Designing a minibinder against the calponin-homology domain of human calmin

The starting design is a 77-residue binder that lays two of its three helices against a largely hydrophobic face of the calmin domain. Both the structures and the outcomes described here come from computation, not from experiment.

Target sequence: NVQKRTFTRWINLHLEKCNPPLEVKDLFVDIQDGKILMALLEVLSGRNLLHEYKSSSHRIFRLNNIAKALKFLEDSNVKLVSIDAAEIADGNPSLVLGLIWNIILFFQ

Starting binder: SSESRKEEALRIVPRMLRGFIFLMRLLRREGASDEELEEAIREFIRLARRILRRYGFSEEEIERIIRQLVREIREDQ

The predicted pose of the binder on its target:
């Protein structure tokens, strides 16, 4: 899957800038708790976001983390991002790829 | 007003095009096939049409803008 490989490498180039550095090893699994997404948006925007991340195995916290990232995108005028947090929390491949696609499109 | 919305779209669409050209370059570097690149172009065009409709462009205006976008994408290939 060329999109999965492409987006994983692009994300990791930005995550190297994090302190401590973060790494995506399996995009569809690693995005589910919202940390990768929040970290990526923080690096791309230069605005604080990751401090709102709540570490927990419970689904409601994963949903809340993702929802905060999706609201951040909405507030940043990333148009037509209409992806439910649940779809990202479940690691739905096409919806995860579509989300990253839109982030690349509007943050470049 | 219709003119104000169109002016905003004229700022948004070039930004999207620049981002898409960057995305195409990334896909090519990772070995995307011609079919995969064509699918990416179709996805981008679908998004562009949706945005232009939301901002009030007529179908004739949309088709003119889409033809220009496709030309620019092909020239970058």
């Amino acid at each position: 899957n060329v999109q999965k490989r492409t987006f994983t490498r692009w994300i990791n180039l930005h995550l190297e800038k994090c302190n401590p550095p973060l790494e995506v090893k399996d995009l569809f699994v690693d995005i589910q708790d919202g940390k990768i997404l929040m970290a990526l948006l923080e690096v791309l925007s230069g605005r604080n976001l990751l401090h709102e991340y709540k570490s927990s195995s419970h689904r409601i916290f994963r949903l809340n983390n993702i929802a905060k990232a999706l609201k951040f995108l909405e507030d940043s005028n990333v148009k037509l991002v209409s992806i439910d947090a649940a779809e990202i929390a479940d690691g739905n491949p096409s919806l995860v790829l579509g989300l990253i696609w839109n982030i690349i499109l509007f943050f470049q | 007003s219709s003119e104000s919305r169109k002016e905003e779209a004229l700022r948004i669409v070039p930004r999207m095009l620049r981002g898409f050209i960057f995305l195409m370059r990334l896909l090519r570097r990772e070995g995307a096939s011609d079919e995969e690149l064509e699918e990416a172009i179709r996805e981008f065009i679908r998004l562009a049409r949706r945005i232009l409709r939301r901002y009030g462009f007529s179908e004739e205006e949309i088709e003119r803008i889409i033809r220009q976008l496709v030309r620019e994408i092909r020239e970058d290939q």

On binder helix 1, M16, F20, F22, L23, L26 and L27 cover target residues including T6, F7, W10, W101, I104, L105 and F106. At one end, binder R15 hydrogen-bonds to the backbone of target F106; at the other, binder E30 forms salt bridges with target R5 and R9. Helix 2 rests against the target's V2, L80, W101 and L105. Each trial edits the best design so far, called the parent.

Trial 1. M to P at position 16, E to R at 43 and F to L at 44 are predicted to weaken binding greatly. Binder P16 keeps target F106 and adds L105, while binder R43 still lies on target W101. The visible loss is on helix 2, where L44 only grazes the target L105 that the larger F44 covered, making it the likeliest cause.

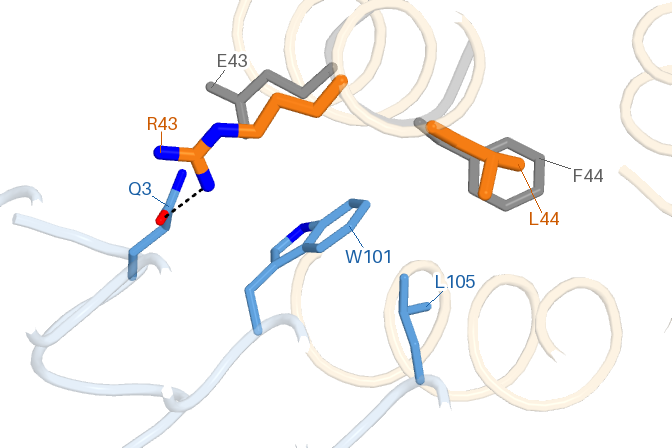
E to R at 43 and F to L at 44 near target W101 and L105, with old side chains gray, new ones orange and target residues blue. Here and below, any dashes link polar atoms that lie close in one sampled model; the description keeps to bonds found in a majority of the models.

Trial 2. Here is what R to Y at position 15, F to H at 20, L to K at 23 and E to K at 30 do: they lower predicted affinity. The binder adopts a different pose, with Y15 hydrogen-bonding to target E74 and H20 to target D84. Neither new lysine finds a steady partner. Plausibly, K23 suits its hydrophobic site poorly and K30 is repelled by the target's arginines.

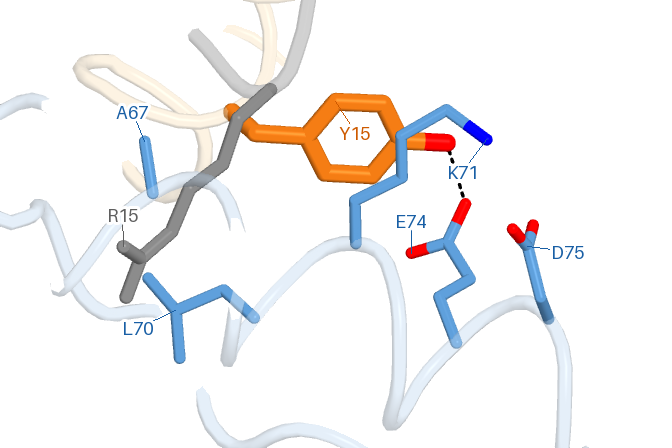
R to Y at 15 near target A67, K71 and E74, with the old binder laid onto the new pose.

Trial 3. L to V at position 23, L to T at 27 and R to Q at 50 likely make a far looser binder than the parent. No reliable pose emerges. The two leucines lay against target Q3, T6, F7, W101 and I104, and shorter, beta-branched replacements may fill that space poorly while also destabilizing helix 1.

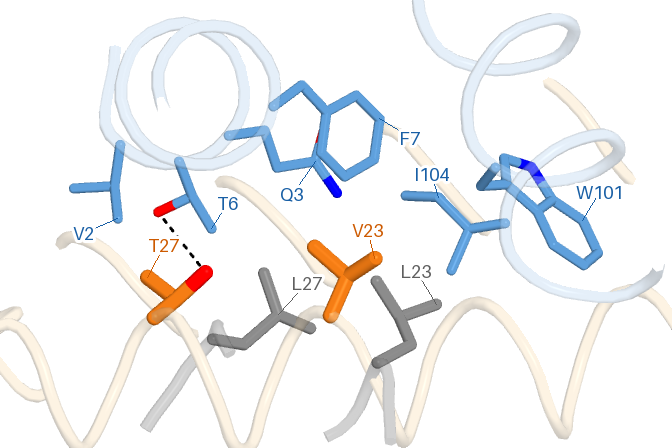
L to V at 23 and L to T at 27 near target Q3, T6, F7 and W101.

Trial 4. The thing to know about L to K at position 23, L to I at 47, R to M at 50 and R to V at 54 is that they sharply weaken the predicted interaction. The binder cannot be placed with confidence. Putting a charge against target F7, W101 and I104 is a plausible cause, though the three helix 2 edits may contribute.

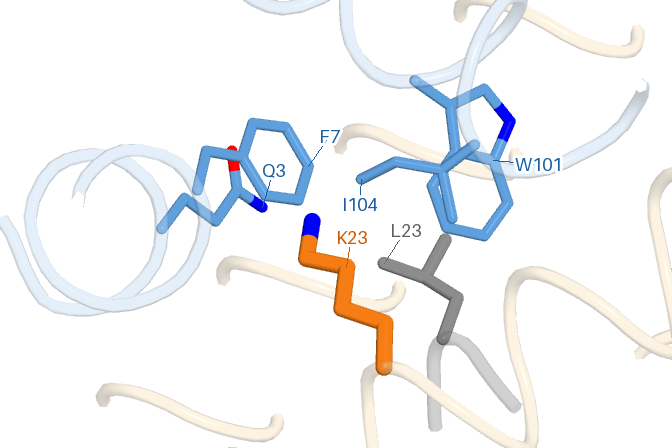
L to K at 23 near target F7, W101 and I104.

Trial 5. Of the parent and a variant with I to L at position 12, F to L at 22 and A to S at 40, the better predicted binder is the parent, by far. Binder L12 gains packing on target F106, but L22 loses target I104 and only brushes W10 and Q108, suggesting that this site needs a broad ring. The more polar binder S40 also loosens contact with target W101.

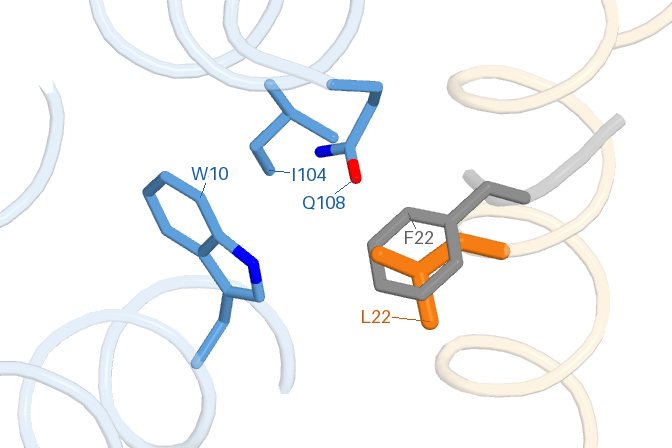
F to L at 22 near target W10, I104 and Q108.

Trial 6. Once S to M at position 2, M to P at 16, F to Y at 22 and E to D at 36 are made, the modelled interaction is undermined. Binder Y22 keeps the ring's contacts and adds a hydrogen bond to target W10, and binder P16 stays on target F106. M2 lies outside the interface. The shorter D36 hardly reaches target V2, but the contacts do not clearly explain the decline.

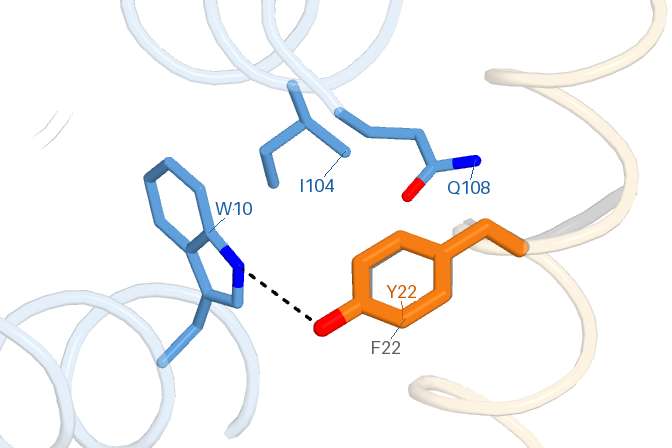
F to Y at 22 near target W10, I104 and Q108.

Trial 7. F to Q at position 22, E to L at 43, L to F at 47 and I to L at 51 are predicted to weaken binding greatly. The pose shifts, with binder F47 settling on target V81, I83 and W101. Binder Q22 gives up target W10 and I104, and binder R15 and M16 let go of target F106. The new helix 2 packing apparently cannot make up for these helix 1 losses.

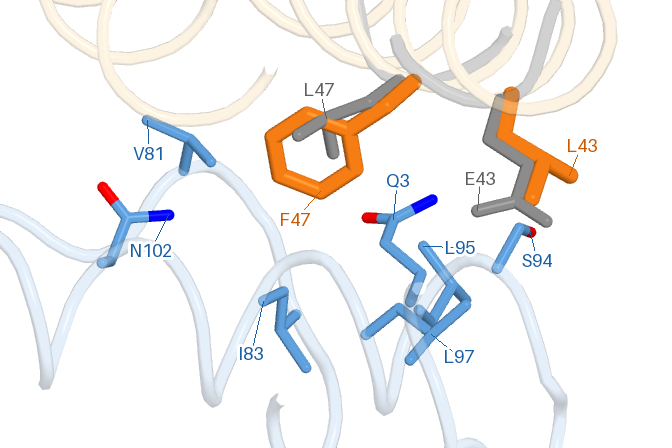
L to F at 47 and E to L at 43 near target V81, I83 and L97, with the old binder laid onto the new pose.

Trial 8. With F to V at position 22, G to Y at 31 and I to L at 51, predicted affinity falls steeply. No dependable pose is found. Valine is probably too small to span target W10, I104 and Q108, and replacing the flexible glycine may also strain the binder's loop.

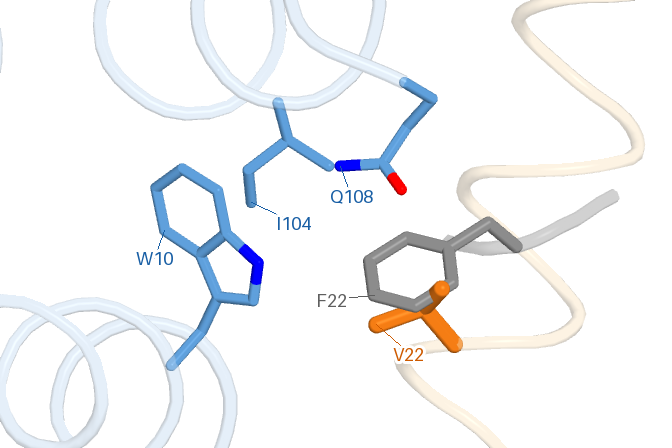
F to V at 22 near target W10, I104 and Q108.

Trial 9. L to V at position 26, L to I at 27 and L to Q at 47 likely make a much looser binder. Its placement is too uncertain to read contacts from. Two beta-branched residues may disturb helix 1 where it meets target Q3, T6 and W10, while binder Q47 puts a polar group where leucine met target L80.

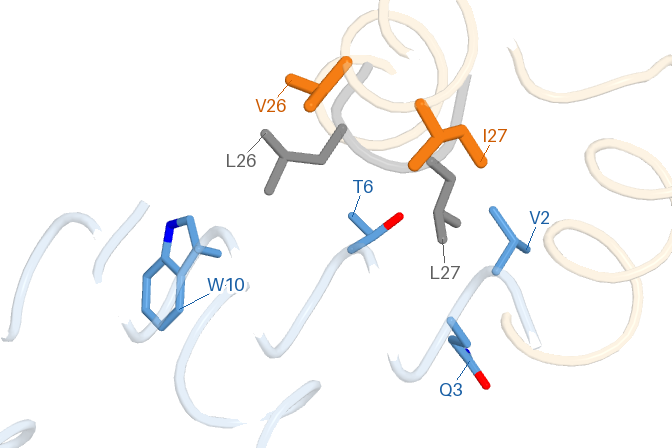
L to I at 27 and L to V at 26 near target Q3, T6 and W10.

Trial 10. The thing to know about I to V at position 12, L to A at 26 and R to I at 50 is that they leave the predicted interaction about the same, so the parent stays. Binder A26 loses target W10 and only skims T6, while binder L27 picks up target V2. Positions 12 and 50 had little contact to lose. Bulk at 26 seems dispensable here, perhaps because alanine still favors the helix.

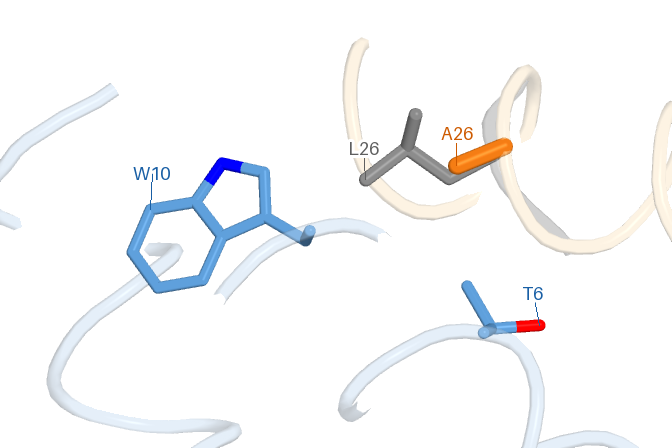
L to A at 26 near target T6 and W10.

Trial 11. Of the parent and a variant with F to Y at position 22, E to R at 43, E to I at 72 and E to A at 75, the better predicted binder is the variant. Binder Y22 retains target W10, I104 and Q108, and binder R43 lies on target W101, where a cation could interact favorably with the ring. The helix 3 edits make no steady contact. With the same partners as before, no single edit can be credited. All four are carried forward.

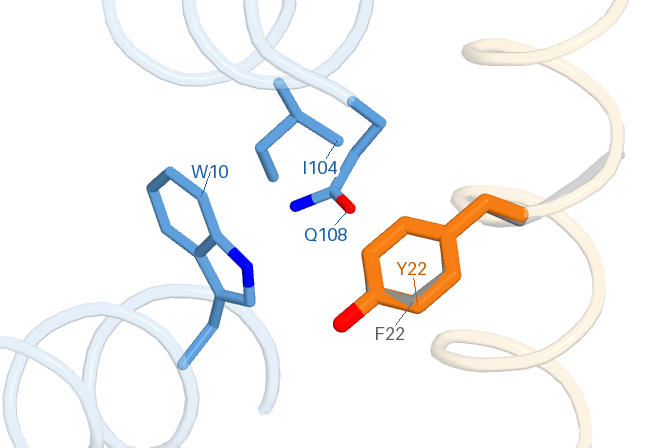
F to Y at 22 near target W10, I104 and Q108.

Trial 12. Once G to R at position 19, E to Q at 30 and L to F at 47 are made, the modelled interaction is severely undermined. Neutral binder Q30 keeps a backbone hydrogen bond to target R5 but loses both salt bridges. Binder R19 and F47 gain contacts, yet Y22 comes off target W10 and I104, and R15 loses its hydrogen bond. The added bulk may be crowding helix 1 out of place.

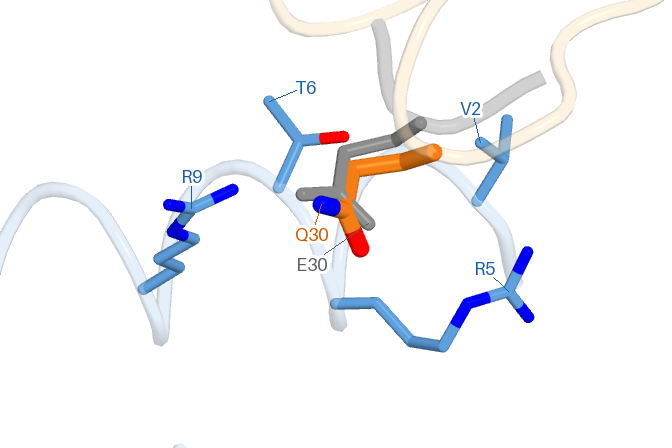
E to Q at 30 near target R5, T6 and R9.

Trial 13. R to E at position 15, F to I at 20, L to Q at 27 and A to M at 32 are predicted to weaken binding greatly. Binder E15 cannot donate arginine's hydrogen bond to the target F106 backbone. Binder I20 keeps its partners, but Q27 loses target Q3, M32 scarcely meets target V2, and F44 leaves target L105. The cost may be spread over these losses.

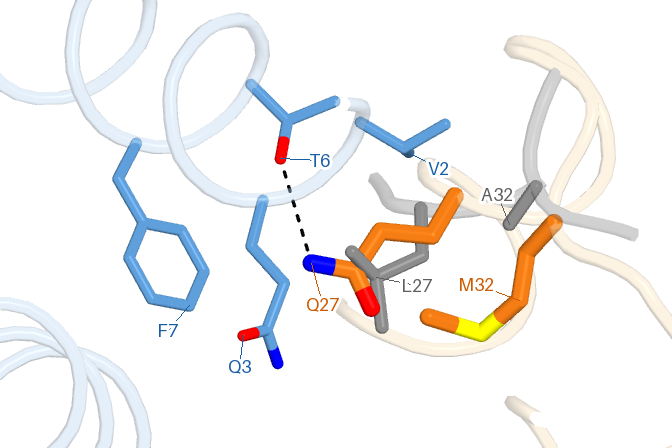
L to Q at 27 and A to M at 32 near target V2, Q3 and T6.

Trial 14. Here is what A to G at position 9, P to R at 14 and M to P at 16 do: they raise predicted affinity. Binder P16 sits against both target L105 and F106, and binder L47 now packs on F106 too. G9 and R14 have no steady partners, but moving the proline may reshape helix 1 to fit. Since P16 also appears in trials 1 and 6, its value may depend on its companions. All three edits enter the new parent.

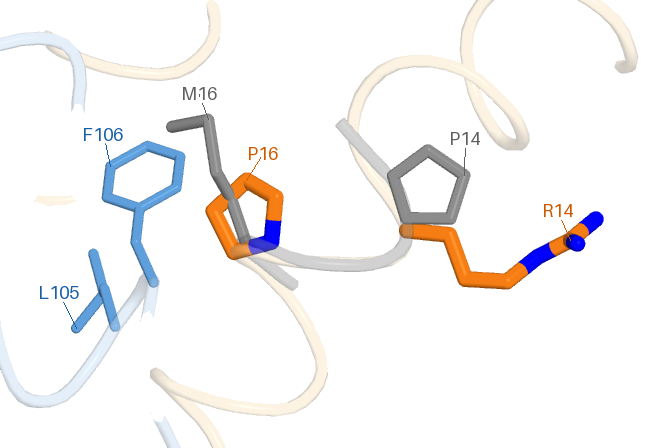
M to P at 16 and P to R at 14, with target L105 and F106.

Trial 15. R to I at position 15, L to V at 23 and E to Y at 36 likely make a far looser binder. Binder I15 loses hold of target F106, and the shorter V23 no longer reaches target F7. Binder Y36 gains a hydrogen bond to target Q3, but R43, F44 and L47 lose their packing, suggesting that helix 2 is less well seated.

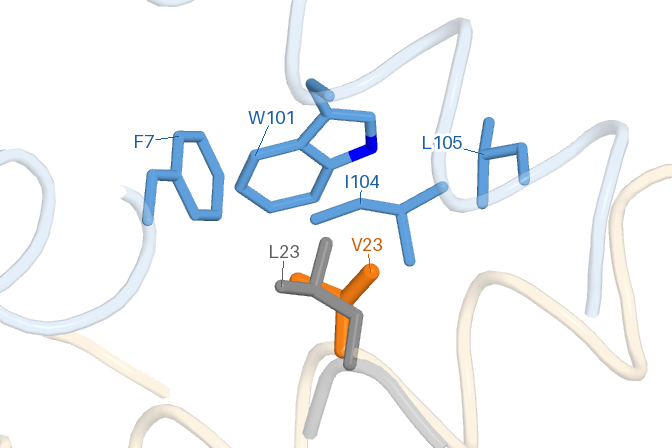
L to V at 23 near target F7, W101 and I104.

Trial 16. The thing to know about E to Y at position 30, R to K at 43 and I to E at 51 is that they sharply weaken the predicted interaction. Binder Y30 still meets target T6 and R9 but cannot form salt bridges, and binder K43 leaves target W101. The pose shifts, taking binder R15 and P16 off target F106. A new salt bridge from binder E36 to target R5 apparently does not compensate.

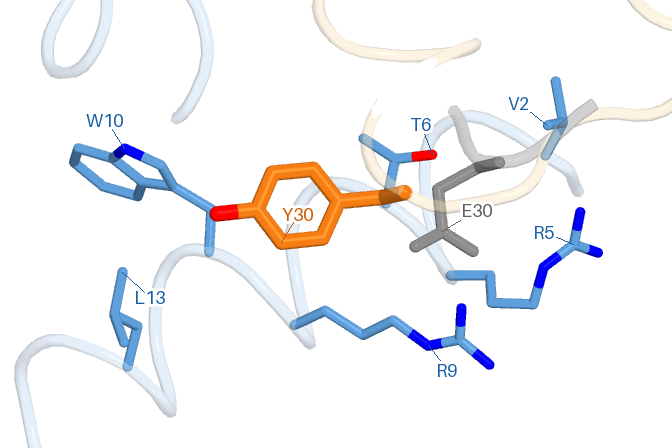
E to Y at 30 near target R5, T6 and R9.

Trial 17. Of the parent and a variant with Y to A at position 22, L to S at 26, E to L at 30 and I to W at 51, the parent is predicted to bind much better. The variant has no trustworthy pose. Removing the ring and the acid together probably strips helix 1 of its hold around target R5, R9 and W10.

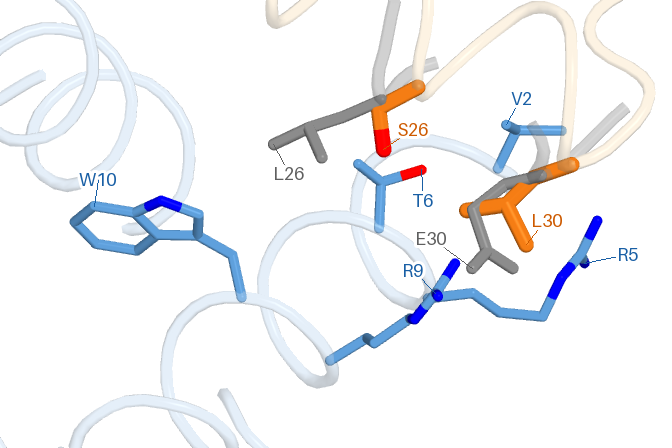
E to L at 30 and L to S at 26 near target R5, T6, R9 and W10.

Trial 18. Once R to K at position 15, Y to R at 22, F to N at 44 and L to M at 47 are made, the modelled interaction is badly undermined. The binder shifts. Its K15 has no steady partner despite keeping the charge, R22 only grazes target Q108, and N44 and M47 give up target L105 and F106. Polar side chains seem poor substitutes for the two rings.

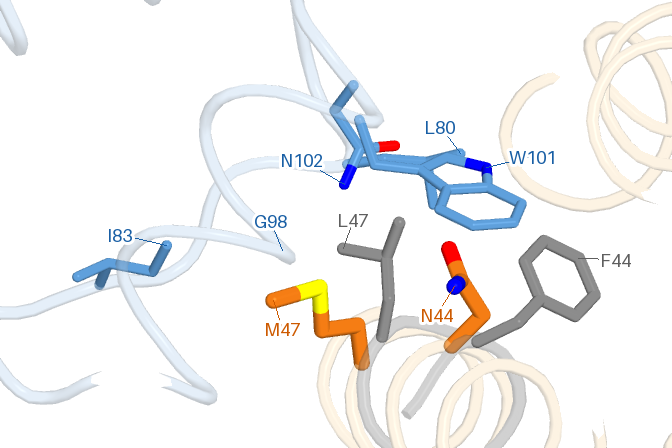
L to M at 47 and F to N at 44 near target L80, W101 and N102, with the old binder laid onto the new pose.

Trial 19. S to M at position 2, R to Q at 43, R to E at 54 and I to V at 66 are predicted to leave binding about as it is. Binder Q43 still lies on target W101, so a positive charge seems unnecessary there. The other edited positions have little or no target contact, and binder L47 comes off target F106 without evident cost. The parent is kept.

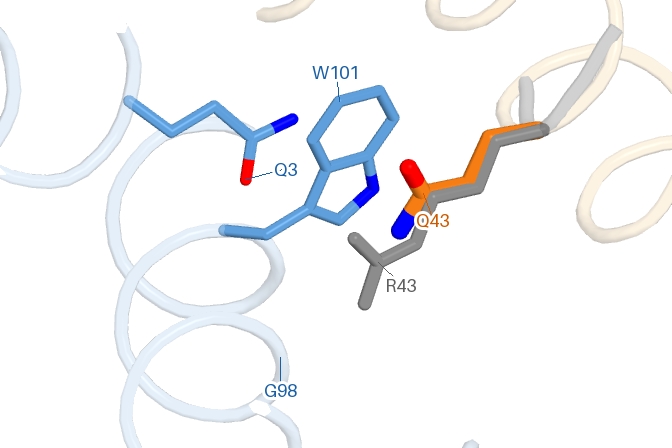
R to Q at 43 near target Q3, G98 and W101.

The best design overall comes from trial 14 and includes the edits of trial 11. Its modelled interface is confident, and it is predicted to bind better than the start.

Final binder: SSESRKEEGLRIVRRPLRGFIYLMRLLRREGASDEELEEAIRRFIRLARRILRRYGFSEEEIERIIRQLVRIIRADQ

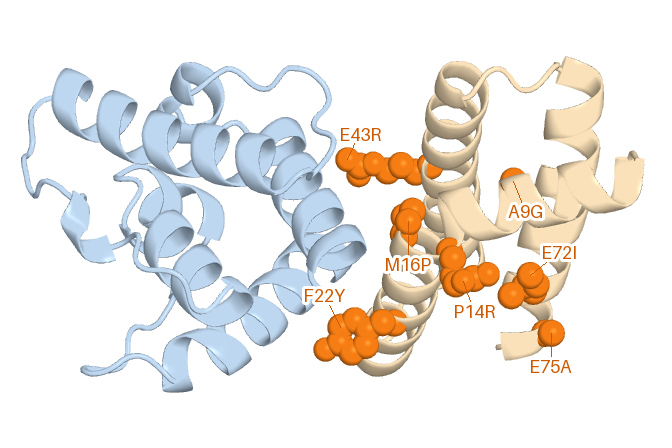
The final complex, with the target pale blue, the binder pale orange and side chains that differ from the start as orange spheres.

The predictions favor an interface carried by binder helix 1, though edits always came in groups, so each preference is an inference. The core is an aromatic ring at 22 against target W10, I104 and Q108, with leucine at 23 reaching target F7 and W101 and leucine at 27 on target Q3 and T6. At the ends, arginine at 15 bonds to the target F106 backbone and glutamate at 30 pairs with target R5 and R9. Phenylalanines at 20 and 44 cover target L105, and proline at 16 suits target L105 and F106 when accompanied by G9 and R14. Position 26 tolerates alanine, and 43 accepts arginine or glutamine.

The predictions disfavor non-aromatic residues at 22, shorter or charged ones at 23, smaller ones at 44, and loss of the arginine at 15 or the acid at 30. They also argue against bulky additions that gain new contacts while displacing helix 1.